# Substitutions in a nanobody against a Nocardia farcinica protein

The surface this nanobody covers is a set of helices and connecting loops on a putative DNA-binding protein from Nocardia farcinica. It mixes small hydrophobic patches with hydroxyl groups and charges of both signs.

Target: MAWRRKNPERDLNWAVSQEVIKARDSAGLTQREVWEALGLTDKTRNSYLRLEYSETLWSVEKLDAVARVLHTTASTLLAAAEVRVRNETGTDDPPNDQWIAALTGQ

Starting nanobody: QVQLVETGGGLVQAGGSLRLSCAASGNIFYISAMGWYRQAPGKQRELVAAITAGGEIEYADSVQGRFTISRDNAKNAVYLQMNSLTPEDTAVYFCNAKRISDDSPRGADDYWGQGTQVTVSS

Predicted starting complex, target first:
Amino acid sequence: MAWRRKNPERDLNWAVSQEVIKARDSAGLTQREVWEALGLTDKTRNSYLRLEYSETLWSVEKLDAVARVLHTTASTLLAAAEVRVRNETGTDDPPNDQWIAALTGQ
Amino acid sequence: QVQLVETGGGLVQAGGSLRLSCAASGNIFYISAMGWYRQAPGKQRELVAAITAGGEIEYADSVQGRFTISRDNAKNAVYLQMNSLTPEDTAVYFCNAKRISDDSPRGADDYWGQGTQVTVSS
């Protein structure tokens, strides 16, 4: 586990955490139920909670395990997180039409 | 399904040491944690030590500093080194594995070994 993040920007790691929260709510599971499924206890729960709050970085292995607890997949969570990052920046990526026009010399 | 095989129990004098071993076999992918619980006669089963796949370790307060849990991923095994044993440590020790499962409403299932007796004589 890498060091704790201080005041992180709303980046992809944050977006993964937001998608985990959403998926956990959809699965009807509490934070406790998730950390208990991961084998954590009241004394070690922060290993999970820091991930959910984006205070530490997700690893592929941690995301895979959590996604499985939540009845989903790491790829589903990552894809949704990528969409969330685009929306959170307030950046309107050009419509596909605009990108196609740019590529073709408009 | 996970099968757990415990070894290393027995009779030991107070102040002595024992090392418990637990090997997991069967459907071992997504084991999220392994560890030991113990149960003395007339008492509830209590956590002794646990280690997660991520390396997080917990000990019961009563064994902190005397017991050490470790794991060997290549052998799918977990070990409990028990030092400075006292008669209060006398119990049946059960290996536990928690496995993440899509079929579990809580996201994981617990598996237990048959237990191994540890007896500490004064």

All structures and binding effects here come from computation, not from laboratory measurement. Residues are numbered sequentially along each chain, not by an antibody scheme. Each variant changes the binder and is compared with the best design so far, and a substitution carries forward only where stated.

## Asp103Ser

Problem: Does Asp103Ser, in CDR3, leave binding intact?

Solution: Yes, and it is predicted to improve it. Neither residue holds a steady target contact, but the backbone of binder Asp102 gains a hydrogen bond to target His71. Removing a charge may let the loop settle differently. Ser103 is kept.

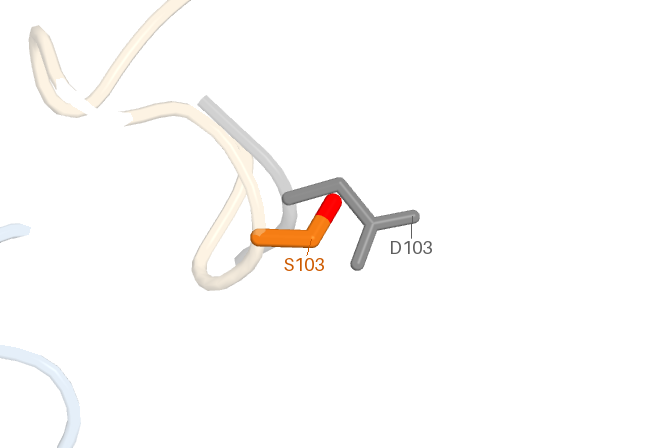
Asp103Ser, with no target residue near enough to draw; close-ups show old side chains in gray, new ones in orange and target residues in blue. Throughout, dashed lines are the polar contacts of just the one model drawn; the description keeps to bonds found in a majority of the models.

## Glu56Asp

Problem: Is Glu56Asp, in CDR2, worth making?

Solution: Probably, as a gain in binding is predicted. Aspartate retains the packing on target Leu40, hydrogen bond to Ser47 and salt bridge with Lys62, though it stops packing on Ser47.

Elsewhere, new contacts include a salt bridge from binder Arg71 to target Glu61, while losses include binder Tyr30's hold on target Asp64. The shorter acid may seat the binder better. Asp56 carries forward.

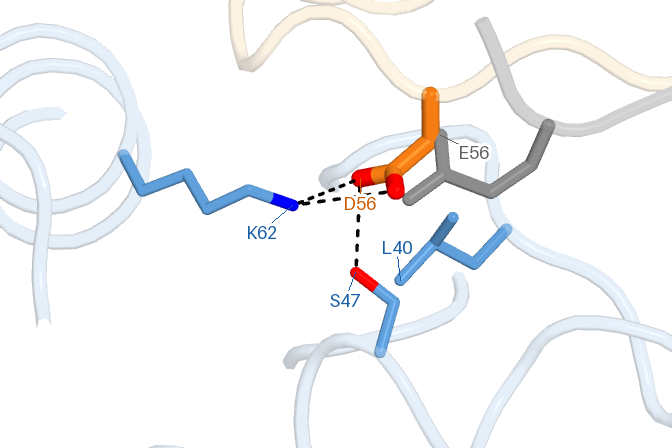
Glu56Asp with target Leu40, Ser47 and Lys62.

## Ala53Tyr

Problem: Ala53Tyr, in CDR2, would impair recognition of the target. True?

Solution: True, recognition is predicted to suffer. Alanine only grazes target Glu61 and Ala65, whereas tyrosine hydrogen-bonds to Asp64 and Arg68 and packs against both and Ala65. These added contacts do not explain the decline.

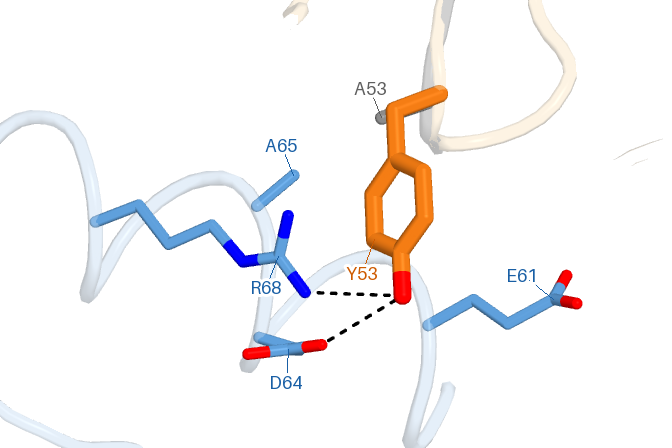
Ala53Tyr with target Glu61, Asp64, Ala65 and Arg68.

## Glu58Asn

Problem: Does binding survive Glu58Asn, in CDR2?

Solution: No, predicted binding is severely impaired, and the variant has no reliable pose. Glutamate hydrogen-bonds to target Thr41 and packs against Thr41, Lys43 and Thr44. The shorter, neutral asparagine may lack the reach or charge this loop suits.

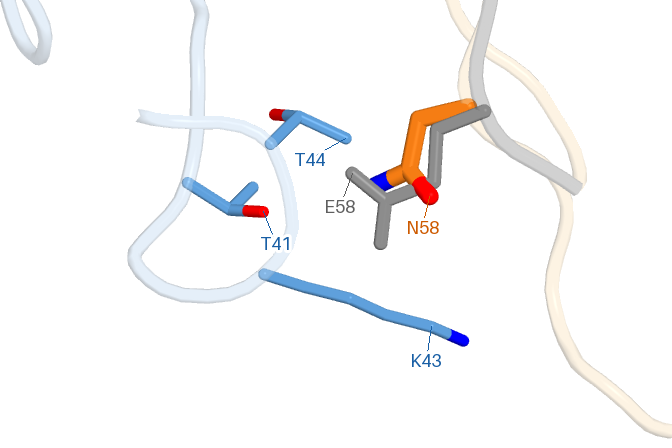
Glu58Asn with target Thr41, Lys43 and Thr44.

## Ser32Gly

Problem: Is Ser32Gly worth trying in CDR1?

Solution: Probably not; binding is predicted to fall sharply. Serine hydrogen-bonds to the backbone of target Ala37 and rests on Leu38. The glycine variant cannot be placed with confidence, perhaps because having no side chain leaves a gap or loosens CDR1.

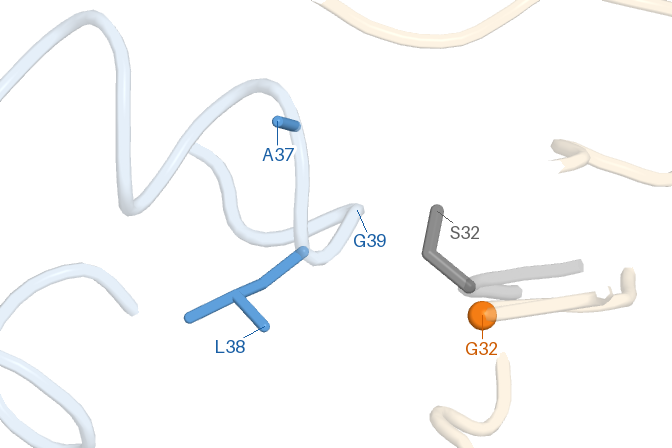
Ser32Gly with target Ala37, Leu38 and Gly39.

## Gly54Ala

Problem: Gly54Ala, in CDR2, would weaken recognition. True?

Solution: True, according to the prediction. Glycine brushes target Glu61, Lys62 and Ala65, while alanine presses on Lys62. Salt bridges from binder Asp56 to target Lys62 and binder Arg71 to target Glu61 disappear, suggesting that even a methyl group crowds this spot.

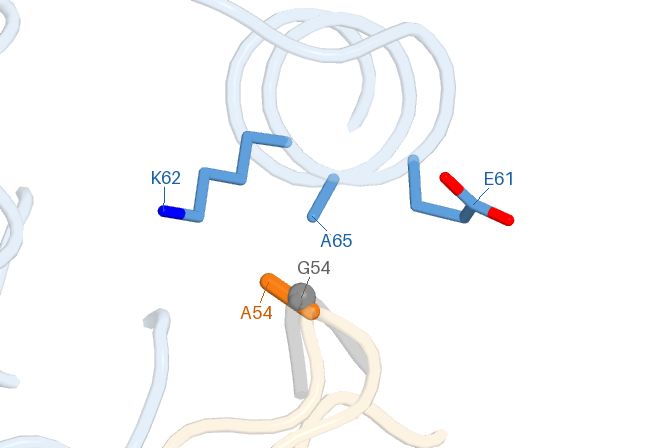
Gly54Ala with target Glu61, Lys62 and Ala65.

## Tyr30Arg

Problem: Does Tyr30Arg, in CDR1, preserve binding?

Solution: No, a large loss is predicted, with the binder's placement left uncertain. Tyrosine packs against target Arg68. An aromatic ring is a good partner for arginine, whereas another positive charge could be repelled.

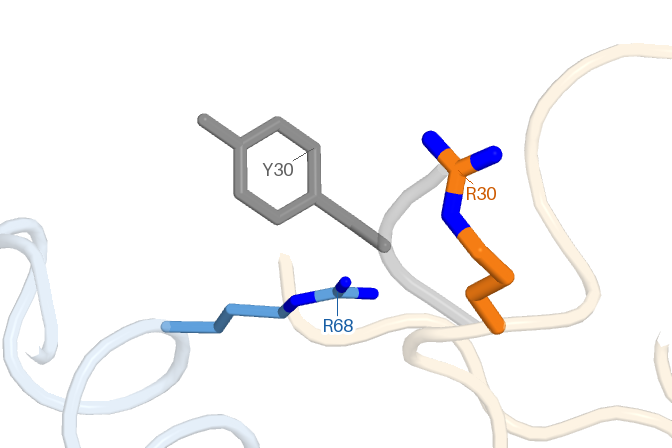
Tyr30Arg, laid onto the earlier design's pose, with target Arg68.

## Arg106Gly

Problem: Is Arg106Gly, in CDR3, worthwhile?

Solution: Probably, yes; binding is predicted to strengthen. Arginine forms a salt bridge with target Glu33, packs on Leu29 and Glu33, and hydrogen-bonds to the Gly28 backbone. Glycine trades these for a backbone-to-backbone hydrogen bond with Val69.

Binder Ser101 gains a backbone hydrogen bond to target His71, Pro105 packs on that histidine, and Lys98 packs on target Ala37. Glycine's flexibility plausibly lets CDR3 lie in a better position. Gly106 is kept.

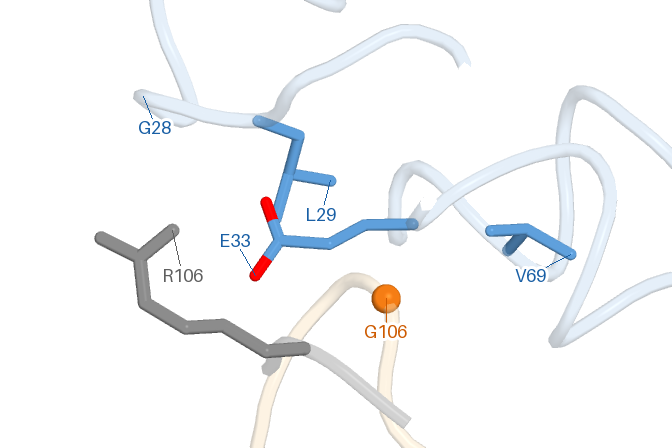
Arg106Gly with target Gly28, Leu29, Glu33 and Val69.

## Ser101Lys

Problem: Ser101Lys, in CDR3, would impair recognition. True?

Solution: Not true; predicted recognition holds steady. Both residues bond to target His71 through their backbone, which may explain the tolerance. Binder Pro105 picks up target Ala27 and Leu70, and binder Phe29 gains a backbone hydrogen bond to target Arg68, while binder Lys98 leaves target Ala37. Serine stays.

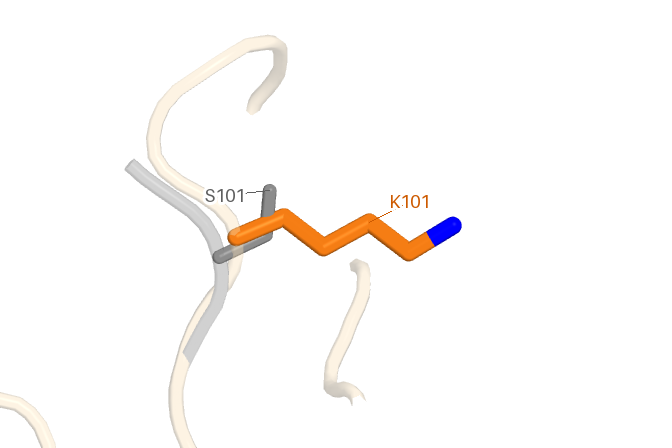
Ser101Lys, with no target residue close enough to show.

## Ala53His

Problem: Does Ala53His, in CDR2, leave binding intact?

Solution: No, it is predicted to impair binding. Alanine skims target Glu61, and histidine only skims Glu61, Asp64 and Ala65. As with tyrosine, a ring may be awkward to accommodate, though the contacts show no clear cause.

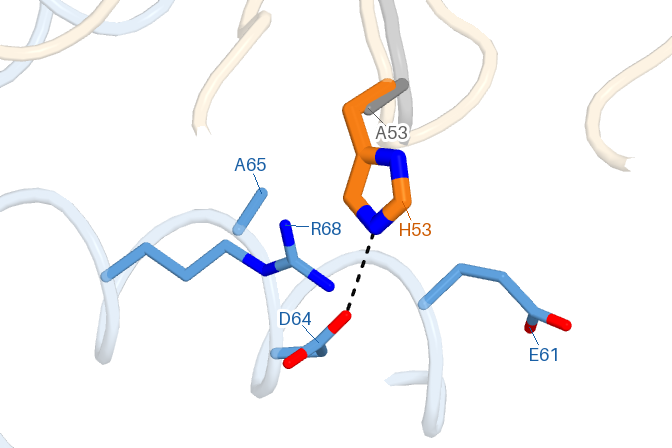
Ala53His with target Glu61, Asp64, Ala65 and Arg68.

## Gly106Gln

Problem: Is Gly106Gln worth making in CDR3?

Solution: Probably not; a steep drop in binding is predicted. Glycine's backbone bond to target Val69 gives way to glancing contact with Glu33 and Ala37. Backbone hydrogen bonds from binder Tyr59 to target Lys43 and binder Ser101 to target His71 also vanish. Like arginine, glutamine appears to hinder the loop shape that glycine allows.

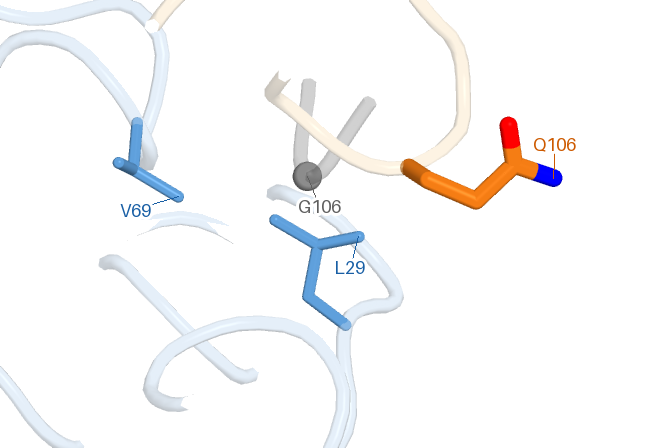
Gly106Gln with target Leu29 and Val69.

## Asp56Gln

Problem: Asp56Gln, in CDR2, would harm recognition. True?

Solution: True, and the predicted harm is large. Glutamine retains the hydrogen bond to target Ser47 and extends packing from Leu40 to Thr44 and Ser47, but cannot form the Lys62 salt bridge. Binder Glu58 also stops packing on target Thr41. Both acids make that bridge, so charge probably matters more here than extra packing.

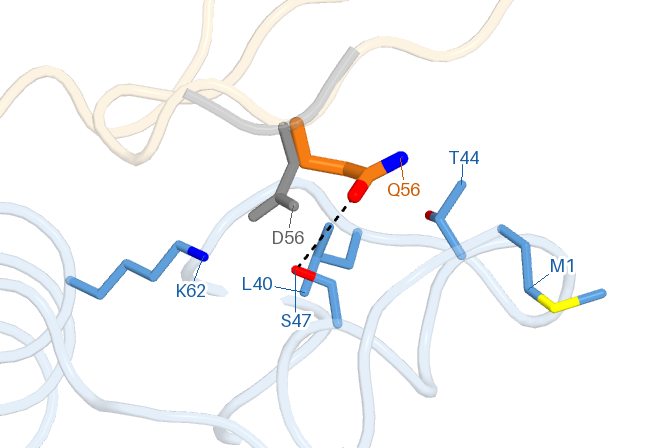
Asp56Gln with target Met1, Leu40, Thr44, Ser47 and Lys62.

## Ala53Gly

Problem: Does binding withstand Ala53Gly, in CDR2?

Solution: No, it is predicted to weaken. Alanine's faint touch on target Glu61 goes, and glycine makes no lasting contact. Since larger residues also fare worse, alanine may support the loop's shape without crowding it.

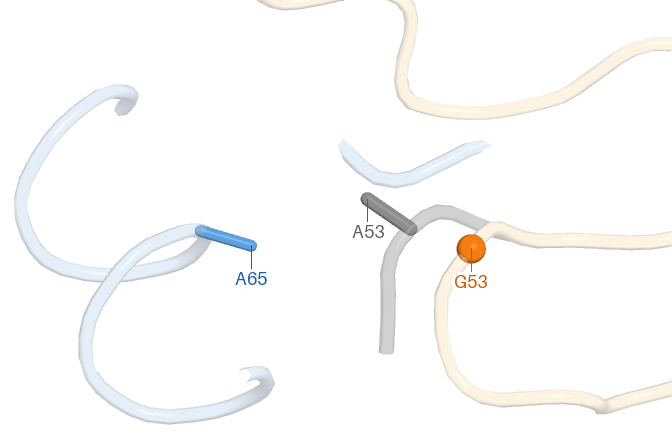
Ala53Gly with target Ala65.

## Ser32Leu

Problem: Is Ser32Leu, in CDR1, worth it?

Solution: Not for binding; essentially no change is expected. Leucine swaps serine's contacts with target Ala37 and Leu38 for packing on Ala65. Binder Tyr30 leaves target Arg68, but binder Phe29 gains a backbone hydrogen bond to it, and binder Ile100 and Pro105 add packing.

Given the glycine result, having a side chain here seems to matter more than serine's particular hydrogen bond. Serine is retained.

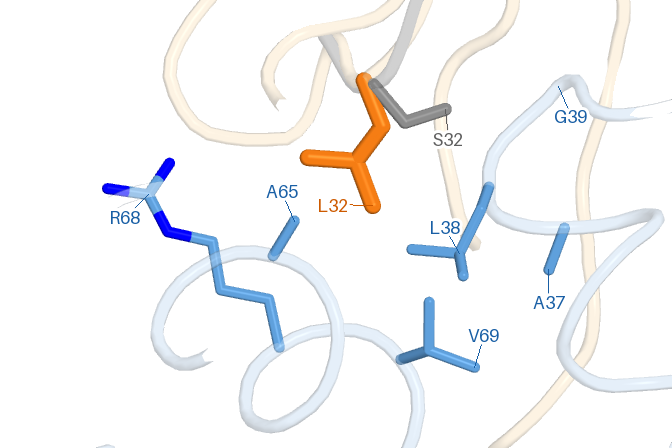
Ser32Leu with target Ala37, Leu38, Gly39, Ala65, Arg68 and Val69.

## Ile57Thr

Problem: Ile57Thr, in CDR2, would impair recognition. True?

Solution: True, poorer recognition is predicted. Isoleucine has no persistent target contact, and threonine merely grazes target Thr44. The contacts leave this unexplained, though isoleucine might support the neighboring binder Asp56 and Glu58.

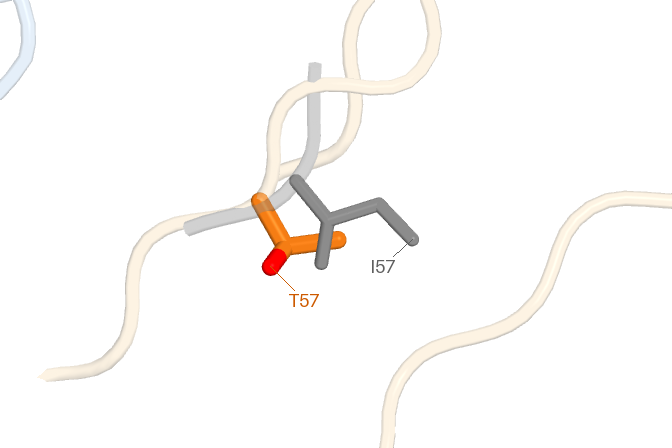
Ile57Thr, with no target residue near enough to appear.

## Ser104Asn

Problem: Does Ser104Asn, in CDR3, leave binding intact?

Solution: No, binding is predicted to decline. Both residues make only slight contact with target His71, so the interface offers no explanation.

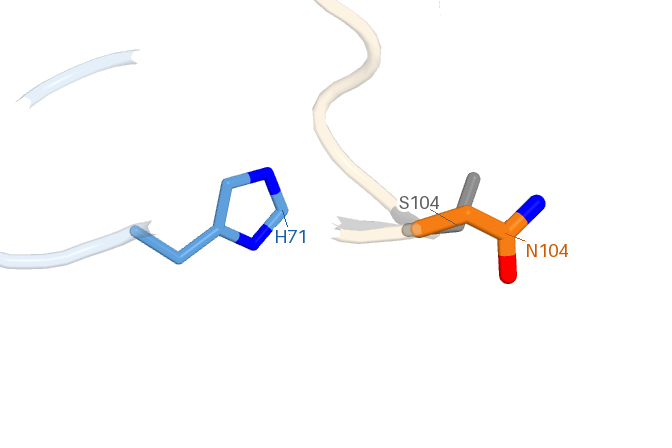
Ser104Asn with target His71.

## The resulting design

The best design overall is Glu56Asp + Asp103Ser + Arg106Gly. It is predicted to bind far better than the starting nanobody, and its interface is modelled with confidence.

Final nanobody: QVQLVETGGGLVQAGGSLRLSCAASGNIFYISAMGWYRQAPGKQRELVAAITAGGDIEYADSVQGRFTISRDNAKNAVYLQMNSLTPEDTAVYFCNAKRISDSSPGGADDYWGQGTQVTVSS

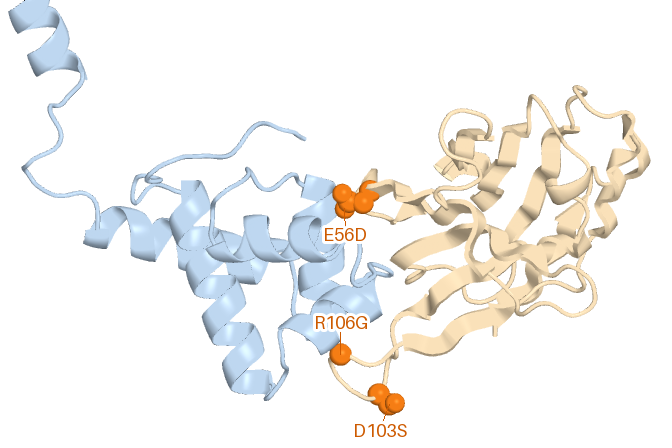
The final complex, with the target in pale blue, the binder in pale orange and side chains that differ from the start as orange spheres.

## What this target wants from a binder

The predictions favor acids in CDR2: a short one at binder position 56 for target Ser47 and Lys62, and glutamate at 58 for Thr41, Lys43 and Thr44. Binder Tyr59's backbone and framework Asp61 also engage target Lys43. Nearby, the binder does best with Ala53, Gly54 and Ile57.

In CDR1, they favor tyrosine at 30, facing target Arg68, and a side chain at 32, where serine and leucine do about equally well.

In CDR3, they favor serine at 103 and 104 and glycine at 106, with backbone hydrogen bonds to target Val69 and His71. Binder Lys98, Ile100, Pro105 and Ala108 supply packing, although their own roles are untested.

The predictions argue against neutral amides at binder positions 56 and 58, arginine at 30, glycine at 32 or 53, rings at 53, added bulk at 54 and long side chains at 106.